# Fitting a nanobody to the strands of an ArsR family regulator

How does a binder grip a surface that mixes aromatic rings, exposed backbone and positive charge? The target, an ArsR family transcriptional regulator from unclassified Candidatus Bathyarchaeota, offers all three. Tyrosines and a phenylalanine lie among glycines and basic residues on its strands, with another tyrosine in a neighbouring loop. Covering such a surface means balancing nonpolar packing against the needs of its polar groups.

The target sequence is: MGRRRLVFDYRSWKARVVAMELTSKLGRAIIGRMREKTYITASQLARDLNAPLPTVLYHLTRLRIAGLVEMYRGYGKRFRPVIYYKLSPSEVVIDLGGEKIERGGEGENRDRGGCDRERRGSKL

The starting binder, a 120-residue nanobody, is: QVQLVESGGGLVQPGGSLRLSCAASGFTLRRYFMSWVRQAPGEGFEWVSSIFDDGTTNDGDSAKGRFTTSRDDAKNTLYLQMSNLQPEDTGVYYCATMSSESWDYGSDSWGQGTQVTVSS

The two are predicted to dock like this:
């Protein structure tokens, strides 16, 4: 298996962010491009998607706050710091709060990704 | 104990090739973003390329089409294969890493550098 997943209660703010981003054409395009290129800058996303950089940053910020995107510091042109964004989970699960017998009886309300070895990069 | 040691620099003619190496000790190189950075005489640093933990790379303008960054996990060594070298590529080449403790930009580890000179 090995898939990283985040589990959100359907009433949570984070579940609403996921729903809003998947409704947005640009939100879906950002997620899709980040599936194709694991580490990407906001400027690269804006160019690849032919979208305004401020709009891309708005979506990335919402995704980051909801825990769907991680940020990593790297070097850029003229030796200036840049931020690389990475989509954190393989799956997002919206828990509707039904019977919990098969789920072990304990809800996890935090990021379940990261069972893999933690990276020691320039993560912000 | 964390050390990065560059090697493989030297004098080459324009159009020539070199492969630089960066041997890492005291840490597992694959677990970090690694970068090649260069400095020409009397100039500031220029980012050349980065390699990520998944083995993909991002290249600066000077590297695109000419330089390839790679990693050998078994040897804990980073490589920069340079081709079609020009006088403008002359400088000291460093490998560097950013750690998670460097969120405030202060704790990057650097090697001592290796000199590359391109001249006829």
């Amino acid at each position: 298996m090995g898939r990283r997943r985040l589990v959100f209660d359907y009433r949570s703010w984070k579940a609403r962010v996921v729903a809003m981003e998947l409704t947005s054409k640009l939100g879906r395009a950002i997620i899709g491009r980040m599936r194709e290129k694991t580490y990407i800058t906001a400027s690269q996303l804006a160019r690849d998607l032919n979208a305004p950089l401020p709009t891309v940053l708005y979506h990335l910020t919402r995704l980051r706050i909801a825990g769907l995107v991680e940020m990593y510091r790297g070097y850029g042109k003229r030796f200036r710091p840049v931020i690389y964004y990475k989509l954190s989970p393989s799956e997002v699960v919206i828990d509707l709060g039904g019977e919990k017998i098969e789920r072990g009886g304990e809800g996890e309300n935090r990021d379940r990704g990261g069972c893999d070895r933690e990276r020691r990069g320039s993560k912000l | 104990q964390v050390q990065l040691v560059e090697s493989g620099g030297g004098l080459v003619q324009p159009g020539g090739s070199l492969r630089l190496s960066c041997a890492a000790s005291g840490f597992t190189l694959r677990r970090y973003f690694m970068s090649w950075v260069r400095q020409a005489p009397g100039e500031g640093f220029e980012w050349v390329s980065s390699i990520f933990d998944d083995g993909t790379t991002n290249d600066g303008d000077s590297a695109k089409g000419r330089f390839t960054t790679s990693r050998d996990d078994a040897k804990n060594t980073l490589y920069l294969q340079m081709s079609n070298l020009q006088p403008e590529d002359t400088g000291v080449y460093y490998c560097a890493t950013m750690s998670s403790e460097s969120w405030d930009y202060g704790s990057d580890s650097w090697g001592q550098g290796t000199q590359v000179t391109v001249s006829s």

Numbering runs sequentially along each chain and follows no antibody scheme. Every structure and binding outcome here is a model's prediction, and none is measured. Each design is made from the current lead, initially the starting binder, and compared with it. Replacements are always in the binder.

## The CDR loops around Tyr39 and Tyr75

If the binder is given Phe33Ile, Asp53His and Asn58Gln, it will likely bind the target worse. In the lead, Phe33 of CDR1 packs against target Tyr39 and Tyr72, while Asp53 and Asn58 of CDR2 hydrogen-bond to target Tyr39 and Tyr84, respectively. Changing ring contacts and polar partners together may disturb this patch, but the design has no reliable pose to show how.

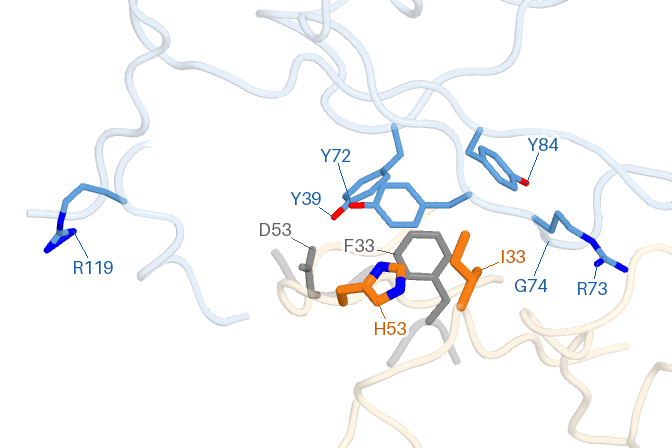
Phe33Ile and Asp53His near target Tyr39, Tyr72 and Tyr84, with old side chains gray, new ones orange and target residues blue. Only one of the repeated predictions is pictured each time, with dashes for its possible hydrogen bonds; the text follows the consensus of the predictions, so the two can differ.

Swapped into the current lead, Ala96Phe and Met98His are predicted to impair binding severely. Both sit in CDR3, where Ala96 grazes target Tyr75 and Met98 lies across target Arg73, Gly74, Tyr75 and Ser122. Rigid rings may fit poorly in place of a methyl group and a flexible chain, though no dependable pose emerges.

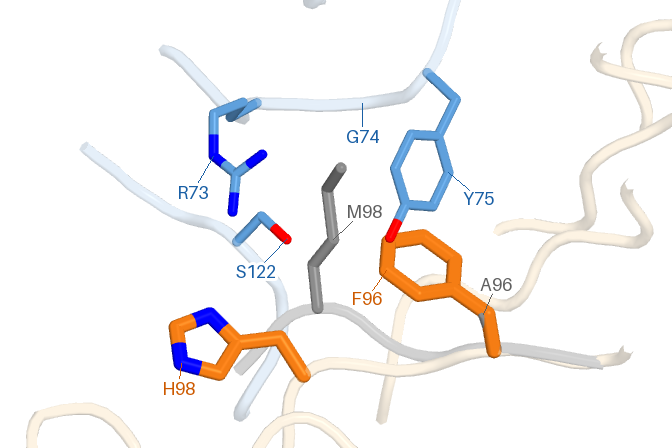
Met98His and Ala96Phe laid onto the earlier pose, beside target Arg73, Gly74 and Tyr75.

For Ser35Met with Asp53Glu, the computed verdict is strongly detrimental. The binder's small Ser35 rests against target Tyr75, so methionine could crowd that ring. Glutamate keeps the charge at 53 but may overshoot target Tyr39. The model cannot place this design confidently, leaving both ideas open.

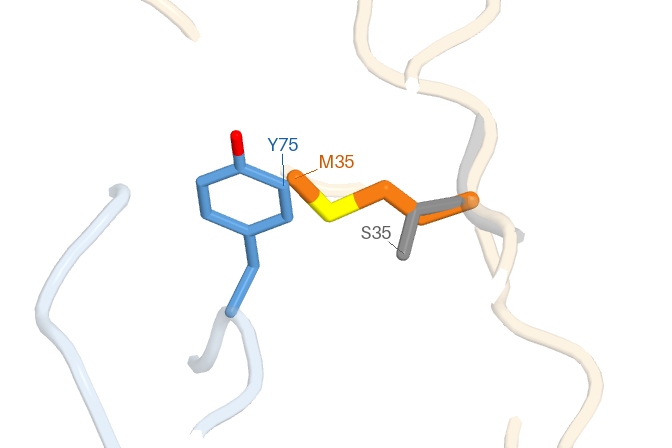
Ser35Met laid onto the earlier pose, beside target Tyr75.

With Asp53Glu, Asn58Gly and Asp108Tyr in place, the binder is expected to underperform the current lead by far. Glycine has no side chain to bond with target Tyr84, and tyrosine cannot keep the salt bridge from CDR3's Asp108 to target Arg73. Together with the longer acid at 53, this puts several polar links at risk, and no convincing pose results.

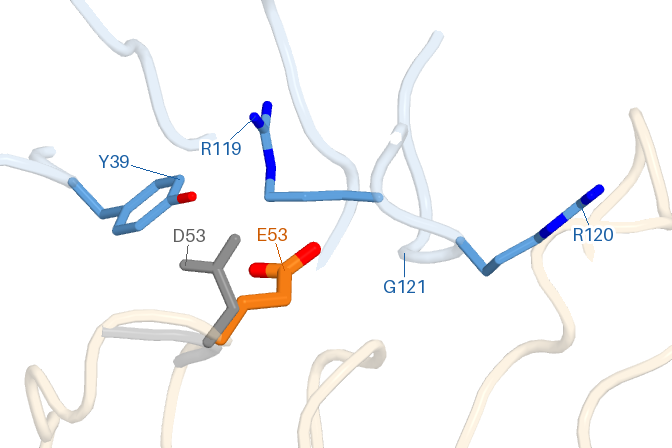
Asp53Glu laid onto the earlier pose, near target Tyr39, Arg119 and Arg120.

## CDR1 and its neighbours over Tyr72 and Tyr84

Once Tyr32Trp, Phe33Leu and Asp53Glu are made, the binder is predicted to hold the target more loosely. Trp32 gives up the old tyrosine's contact with target Arg120, and Leu33 moves from target Tyr39 and Tyr72 to Tyr84. Glu53 loses the hydrogen bond to target Tyr39 and only brushes Tyr72 and Lys123. Binder Met98 gains target Pro81, but Asp108 loses its salt bridge. The losses appear to outweigh the gains, with no single replacement identifiable as the cause.

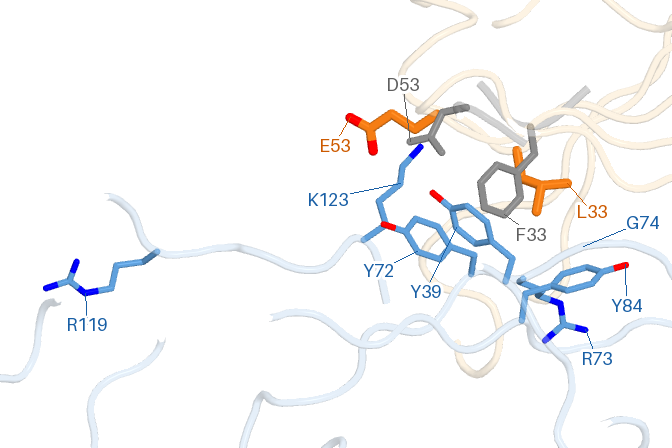
Phe33Leu and Asp53Glu among target Tyr39, Tyr72, Tyr84 and Lys123.

Given Phe52Arg and Asn58Tyr, the binder will likely bind far worse. Phe52 in CDR2 packs against target Tyr39 and Tyr84, and Asn58 bonds to the latter. Arginine brings positive charge into an aromatic patch near target lysines, while tyrosine adds bulk. Either could interfere, but the pose is too uncertain to say.

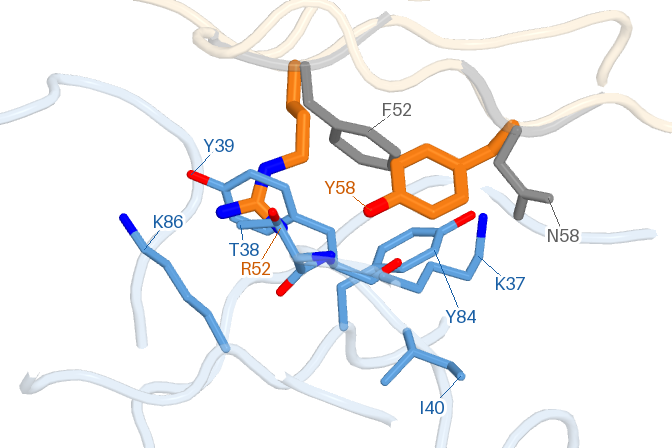
Phe52Arg and Asn58Tyr laid onto the earlier pose, near target Lys37, Tyr39, Tyr84 and Lys86.

Introducing Arg31His, Asp53Val and Met98Glu sharply impairs predicted binding. Arg31 of CDR1 only skims the target's tail around Arg120. Valine cannot supply Asp53's side-chain hydrogen bond, and glutamate puts an acid where Met98 covers the target strand. Nearby target Arg73 might seem an inviting partner for that acid, yet this combination yields no trustworthy pose. The starting binder remains the lead.

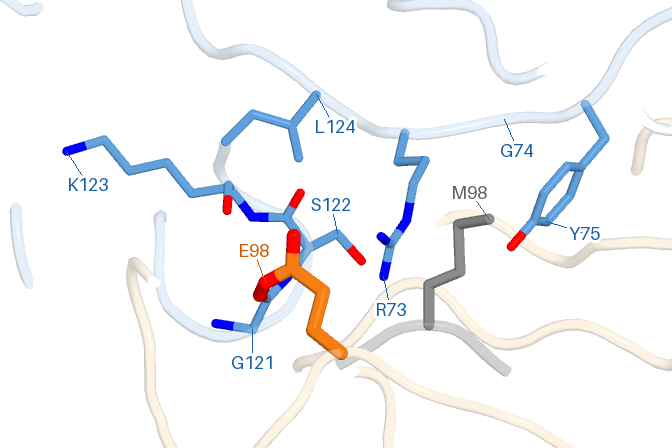
Met98Glu beside target Arg73, Gly74 and Tyr75.

For Phe33Leu with Tyr105Ser, the computed verdict is beneficial, and this design becomes the current lead. Leu33 packs against target Tyr72 and Tyr84, while Ser105 in CDR3 surrenders the tyrosine's contacts with target Arg73 and Pro81. The pose shifts. Framework Trp47 gains a hydrogen bond to the backbone of target Tyr75 and packing on Lys77, and binder Asp53 bonds to target Tyr72.

In exchange, binder Ser35 and Asp53 lose their packing on target Tyr75 and Tyr39, and binder Asp61 loses its salt bridge to target Lys77. Smaller side chains may let the nanobody settle differently. Leu33 also appeared in a losing design, so its value cannot be separated from its companions.

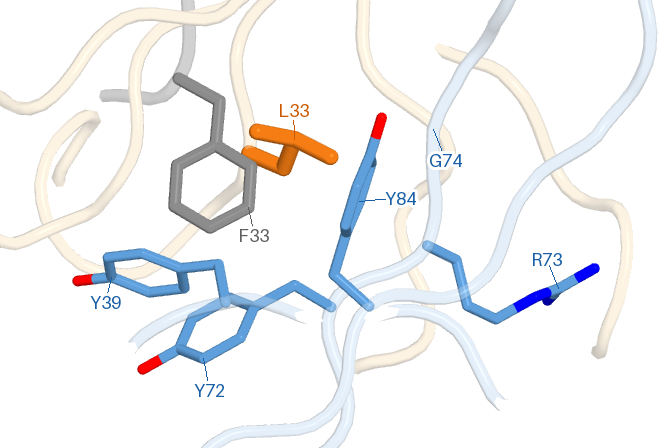
Phe33Leu beside target Tyr39, Tyr72 and Tyr84.

## CDR2 and the base of CDR3

With Phe52Leu, Met98Val and Gly106Gln in place, the binder is expected to fall far short of the current lead. Leucine offers target Tyr39 and Tyr84 less surface than Phe52, and valine has less reach than Met98 along target Arg73 to Tyr75. Gly106 has no lasting contact, though replacing it could stiffen CDR3. Reduced coverage is plausible, but there is no reliable pose to confirm it.

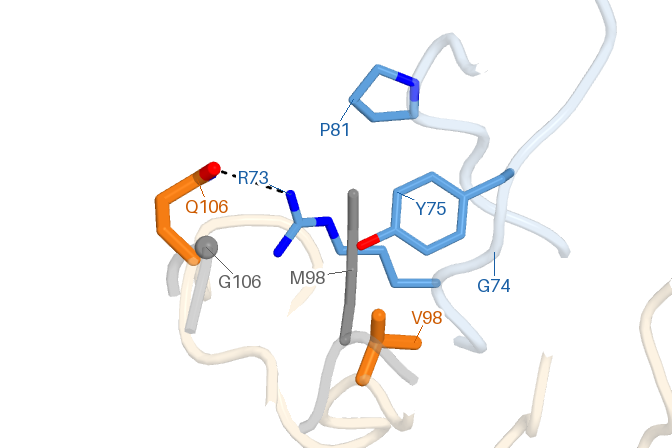
Met98Val and Gly106Gln with target Arg73, Gly74, Tyr75 and Pro81.

Once Asp53Pro, Asn58Met and Met98Arg are made, the binder is predicted to bind more tightly, and all three pass into the new lead. Pro53 keeps the packing on target Tyr72. It sacrifices hydrogen bonds to Tyr39 and Tyr72 and a salt bridge to target Lys86, but also removes an acid from beside target Glu70. Met58 trades a hydrogen bond to target Tyr84 for packing on it.

Arg98 still covers target Arg73, Gly74 and Tyr75, and adds a hydrogen bond to the Gly74 backbone. Its long chain and polar tip seem well suited to an exposed strand, despite the like charge of Arg73. The predicted gain belongs to the three replacements together.

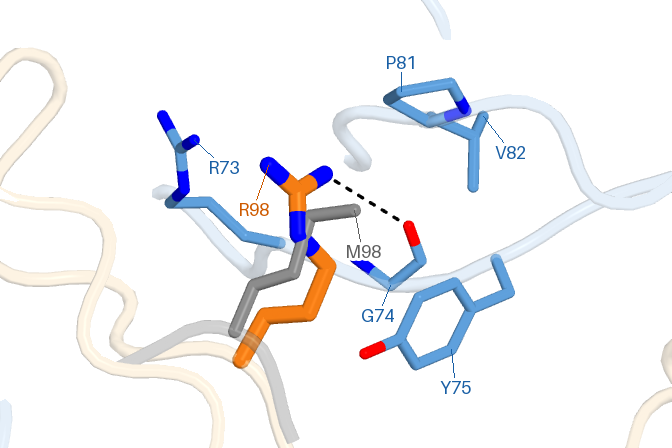
Met98Arg beside target Arg73, Gly74, Tyr75 and Pro81.

If the binder receives Leu33Ser, Pro53Asn and Ser99Gly, it will likely bind much worse. Leu33 and Pro53 both present nonpolar surface to target Tyr72, and Leu33 also reaches Tyr84. Polar substitutes probably cover these rings less well, while glycine at 99, a position that just grazes target Arg73, may loosen CDR3. The model finds no secure pose.

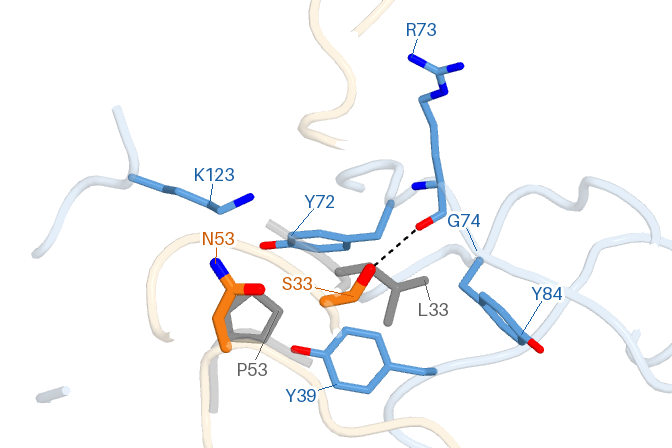
Leu33Ser and Pro53Asn near target Tyr39, Tyr72 and Tyr84.

Swapped into the current lead, Asp54Ile, Glu101Thr and Asp108Ile greatly weaken predicted binding. The isoleucines pack against target Tyr39 and Tyr75, respectively, but cannot make the hydrogen bonds that the aspartates made to those residues. Position 101 stays clear of the target. Binder Thr56 also loses its packing on Tyr39, and framework Trp110 its hydrogen bond to Tyr75. These tyrosines seem to need polar partners as well as cover.

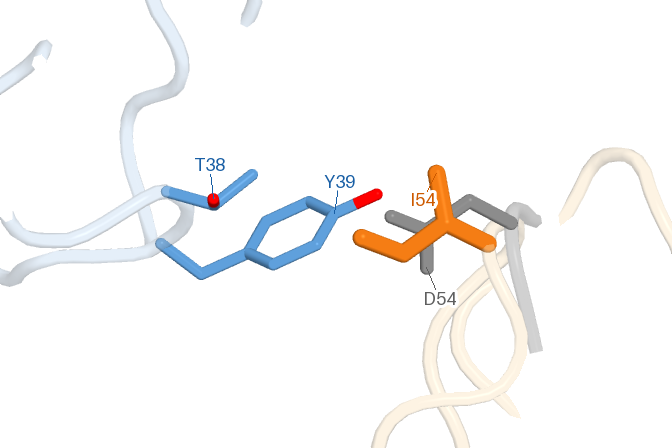
Asp54Ile beside target Thr38 and Tyr39.

## The aromatic patch and its surrounding loops

For Phe27Met, Leu33Ile and Glu101Asp, the computed verdict is detrimental. Positions 27 and 101 make no steady target contact before or after. Ile33 keeps target Tyr72 and Tyr84 and adds Gly74, so the contacts do not explain the decline. Isoleucine's branching near the backbone, or altered support for CDR1 at 27, might matter.

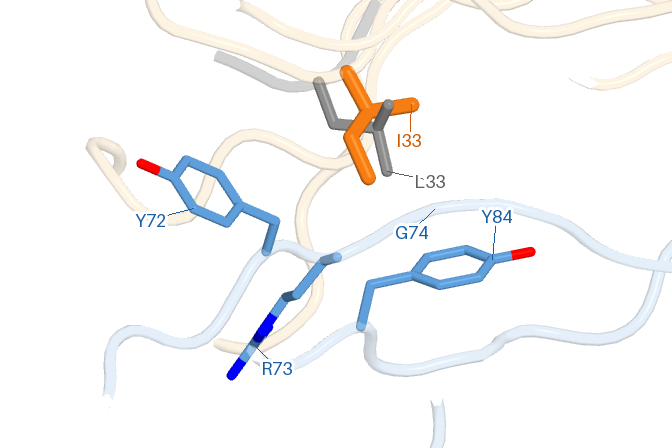
Leu33Ile beside target Tyr72, Gly74 and Tyr84.

With Leu33Phe, Ser100Asn and Ser109Leu in place, the binder is predicted to trail the current lead by a wide margin. The restored Phe33 touches target Gly74 and Tyr84 but leaves Tyr72, which Asn100 now contacts. Leu109 stays away from the target. Binder Ser102 gains a backbone hydrogen bond to target Arg73, yet the Thr56 contact with Tyr39 and the Trp110 bond to Tyr75 disappear. The added bulk may unsettle the wider fit.

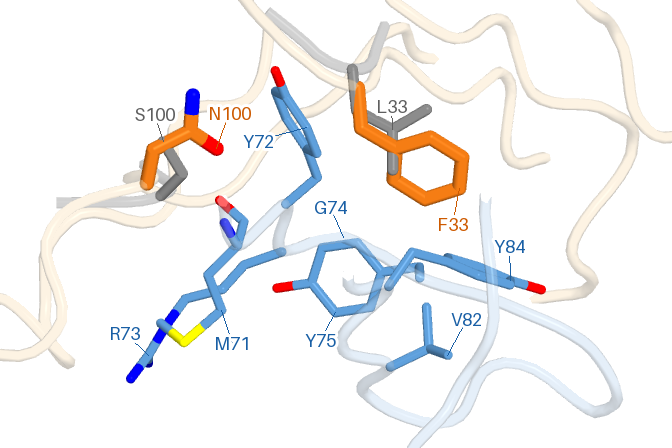
Leu33Phe and Ser100Asn near target Tyr72, Gly74 and Tyr84.

Once Gly26Phe, Phe52Tyr and Asp54Tyr are made, the binder is expected to bind far more loosely, and its pose is different. Tyr52 leaves target Tyr39 and Tyr84, bonding to Thr61 and Tyr85 and packing on Met71 and Ile83. Tyr54 also abandons target Tyr39 for Ile83, while position 26 remains out of contact. The new contacts appear to be poor compensation for the original site.

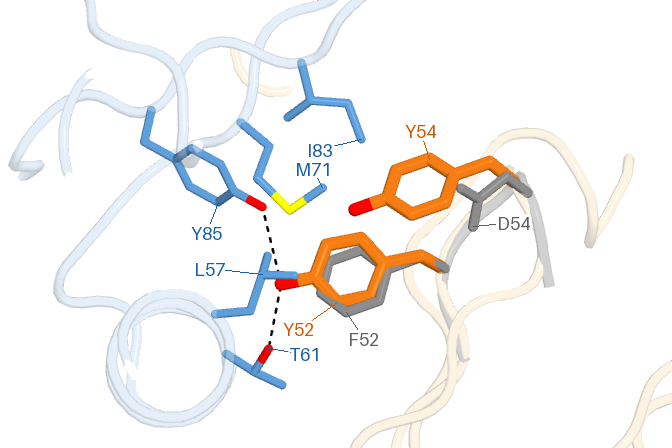
Phe52Tyr and Asp54Tyr, with the old binder laid onto the new pose, near target Thr61, Met71, Ile83 and Tyr85.

## CDR3 and its neighbours along the strand

If the binder is given Phe52Ile and Arg98Phe, it will likely bind far worse. Isoleucine removes the ring facing target Tyr39 and Tyr84. Phenylalanine relieves the like charge beside target Arg73, but its side chain cannot hydrogen-bond to the Gly74 backbone. That relief seems insufficient, although no dependable pose shows what happens.

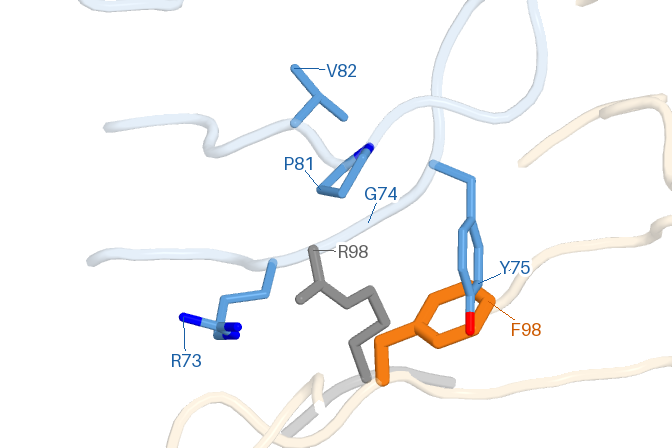
Arg98Phe laid onto the earlier pose, beside target Arg73, Gly74 and Tyr75.

Swapped into the current lead, Leu33Tyr, Pro53Asp and Ser100Thr markedly impair predicted binding. Tyr33 keeps target Tyr72 and Tyr84, adds Gly74 and Val82, and bonds to the Tyr75 backbone. Asp53 recovers its links to target Tyr39, Tyr72 and Lys86, along with its closeness to Glu70. Thr100 packs on target Arg73. The richer contacts do not explain so large a drop, though burying polar groups and pairing like charges can both be costly.

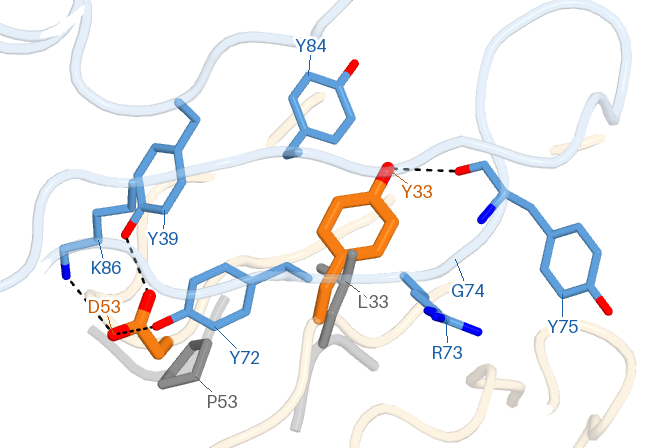
Leu33Tyr and Pro53Asp among target Tyr39, Tyr72, Tyr75, Tyr84 and Lys86.

For Glu101Leu, Trp103Ser and Asp104Gly, the computed verdict is beneficial, and all three are kept. None of these CDR3 positions touches the target steadily, before or after. The new contact lies elsewhere, between framework Val37 and target Tyr75. Removing two acids and a bulky ring may change how the loop sits, but any such effect is indirect and unresolved.

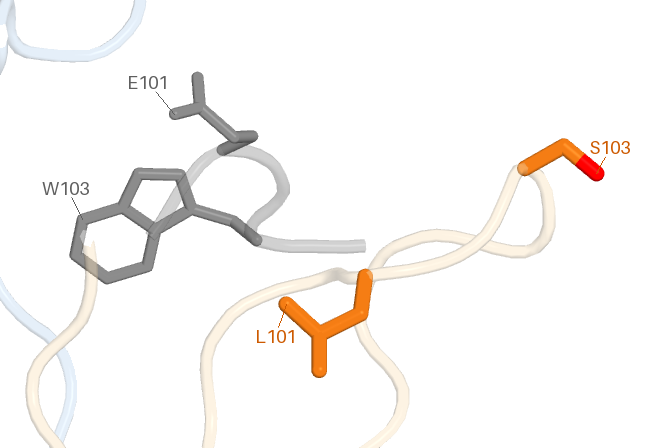
Trp103Ser and Glu101Leu, with the old binder laid onto the new pose and no target residue close enough to draw.

## What this target wants from a binder

The best design overall carries Phe33Leu, Asp53Pro, Asn58Met, Met98Arg, Glu101Leu, Trp103Ser, Asp104Gly and Tyr105Ser. It is predicted to bind far better than the starting nanobody, with moderate confidence in the modelled interface.

Its sequence is: QVQLVESGGGLVQPGGSLRLSCAASGFTLRRYLMSWVRQAPGEGFEWVSSIFPDGTTMDGDSAKGRFTTSRDDAKNTLYLQMSNLQPEDTGVYYCATRSSLSSGSGSDSWGQGTQVTVSS

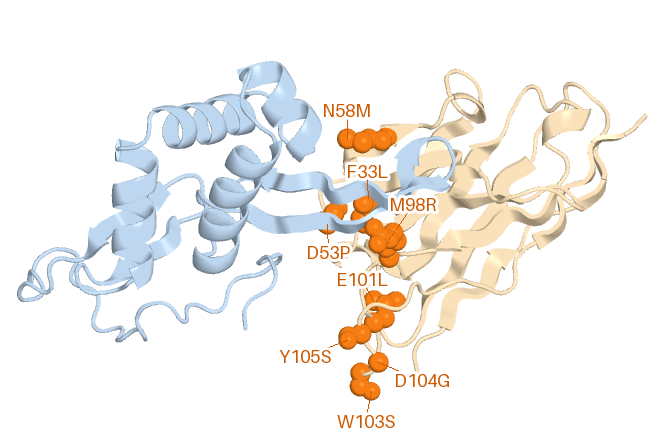
The final complex, with the target pale blue, the binder pale orange and side chains that differ from the start as orange spheres.

The predictions favor nonpolar cover for target Tyr39, Tyr72 and Tyr84, supplied by binder Leu33, Phe52, Pro53 and Met58, with Thr56 alongside. Around target Tyr75 and Phe79, they favor small side chains at binder positions 35 and 96 beside the framework's Val37, Phe45, Trp47 and Trp110. They also favor selected hydrogen bonds: binder Asp54 to target Tyr39, Asp108 and Trp110 to Tyr75, and the long Arg98 to the Gly74 backbone. Small residues at 103 to 105 accompany the gains.

The predictions disfavor designs that replace Phe52, put rings or polar groups in place of Leu33, shorten or stiffen the side chain at 98, or make 54 and 108 purely hydrophobic. Because replacements always come in groups, these preferences describe combinations. Overall, the predictions favor compact packing on the target's rings with well-placed polar partners, and extra contacts alone are no assurance of a better design.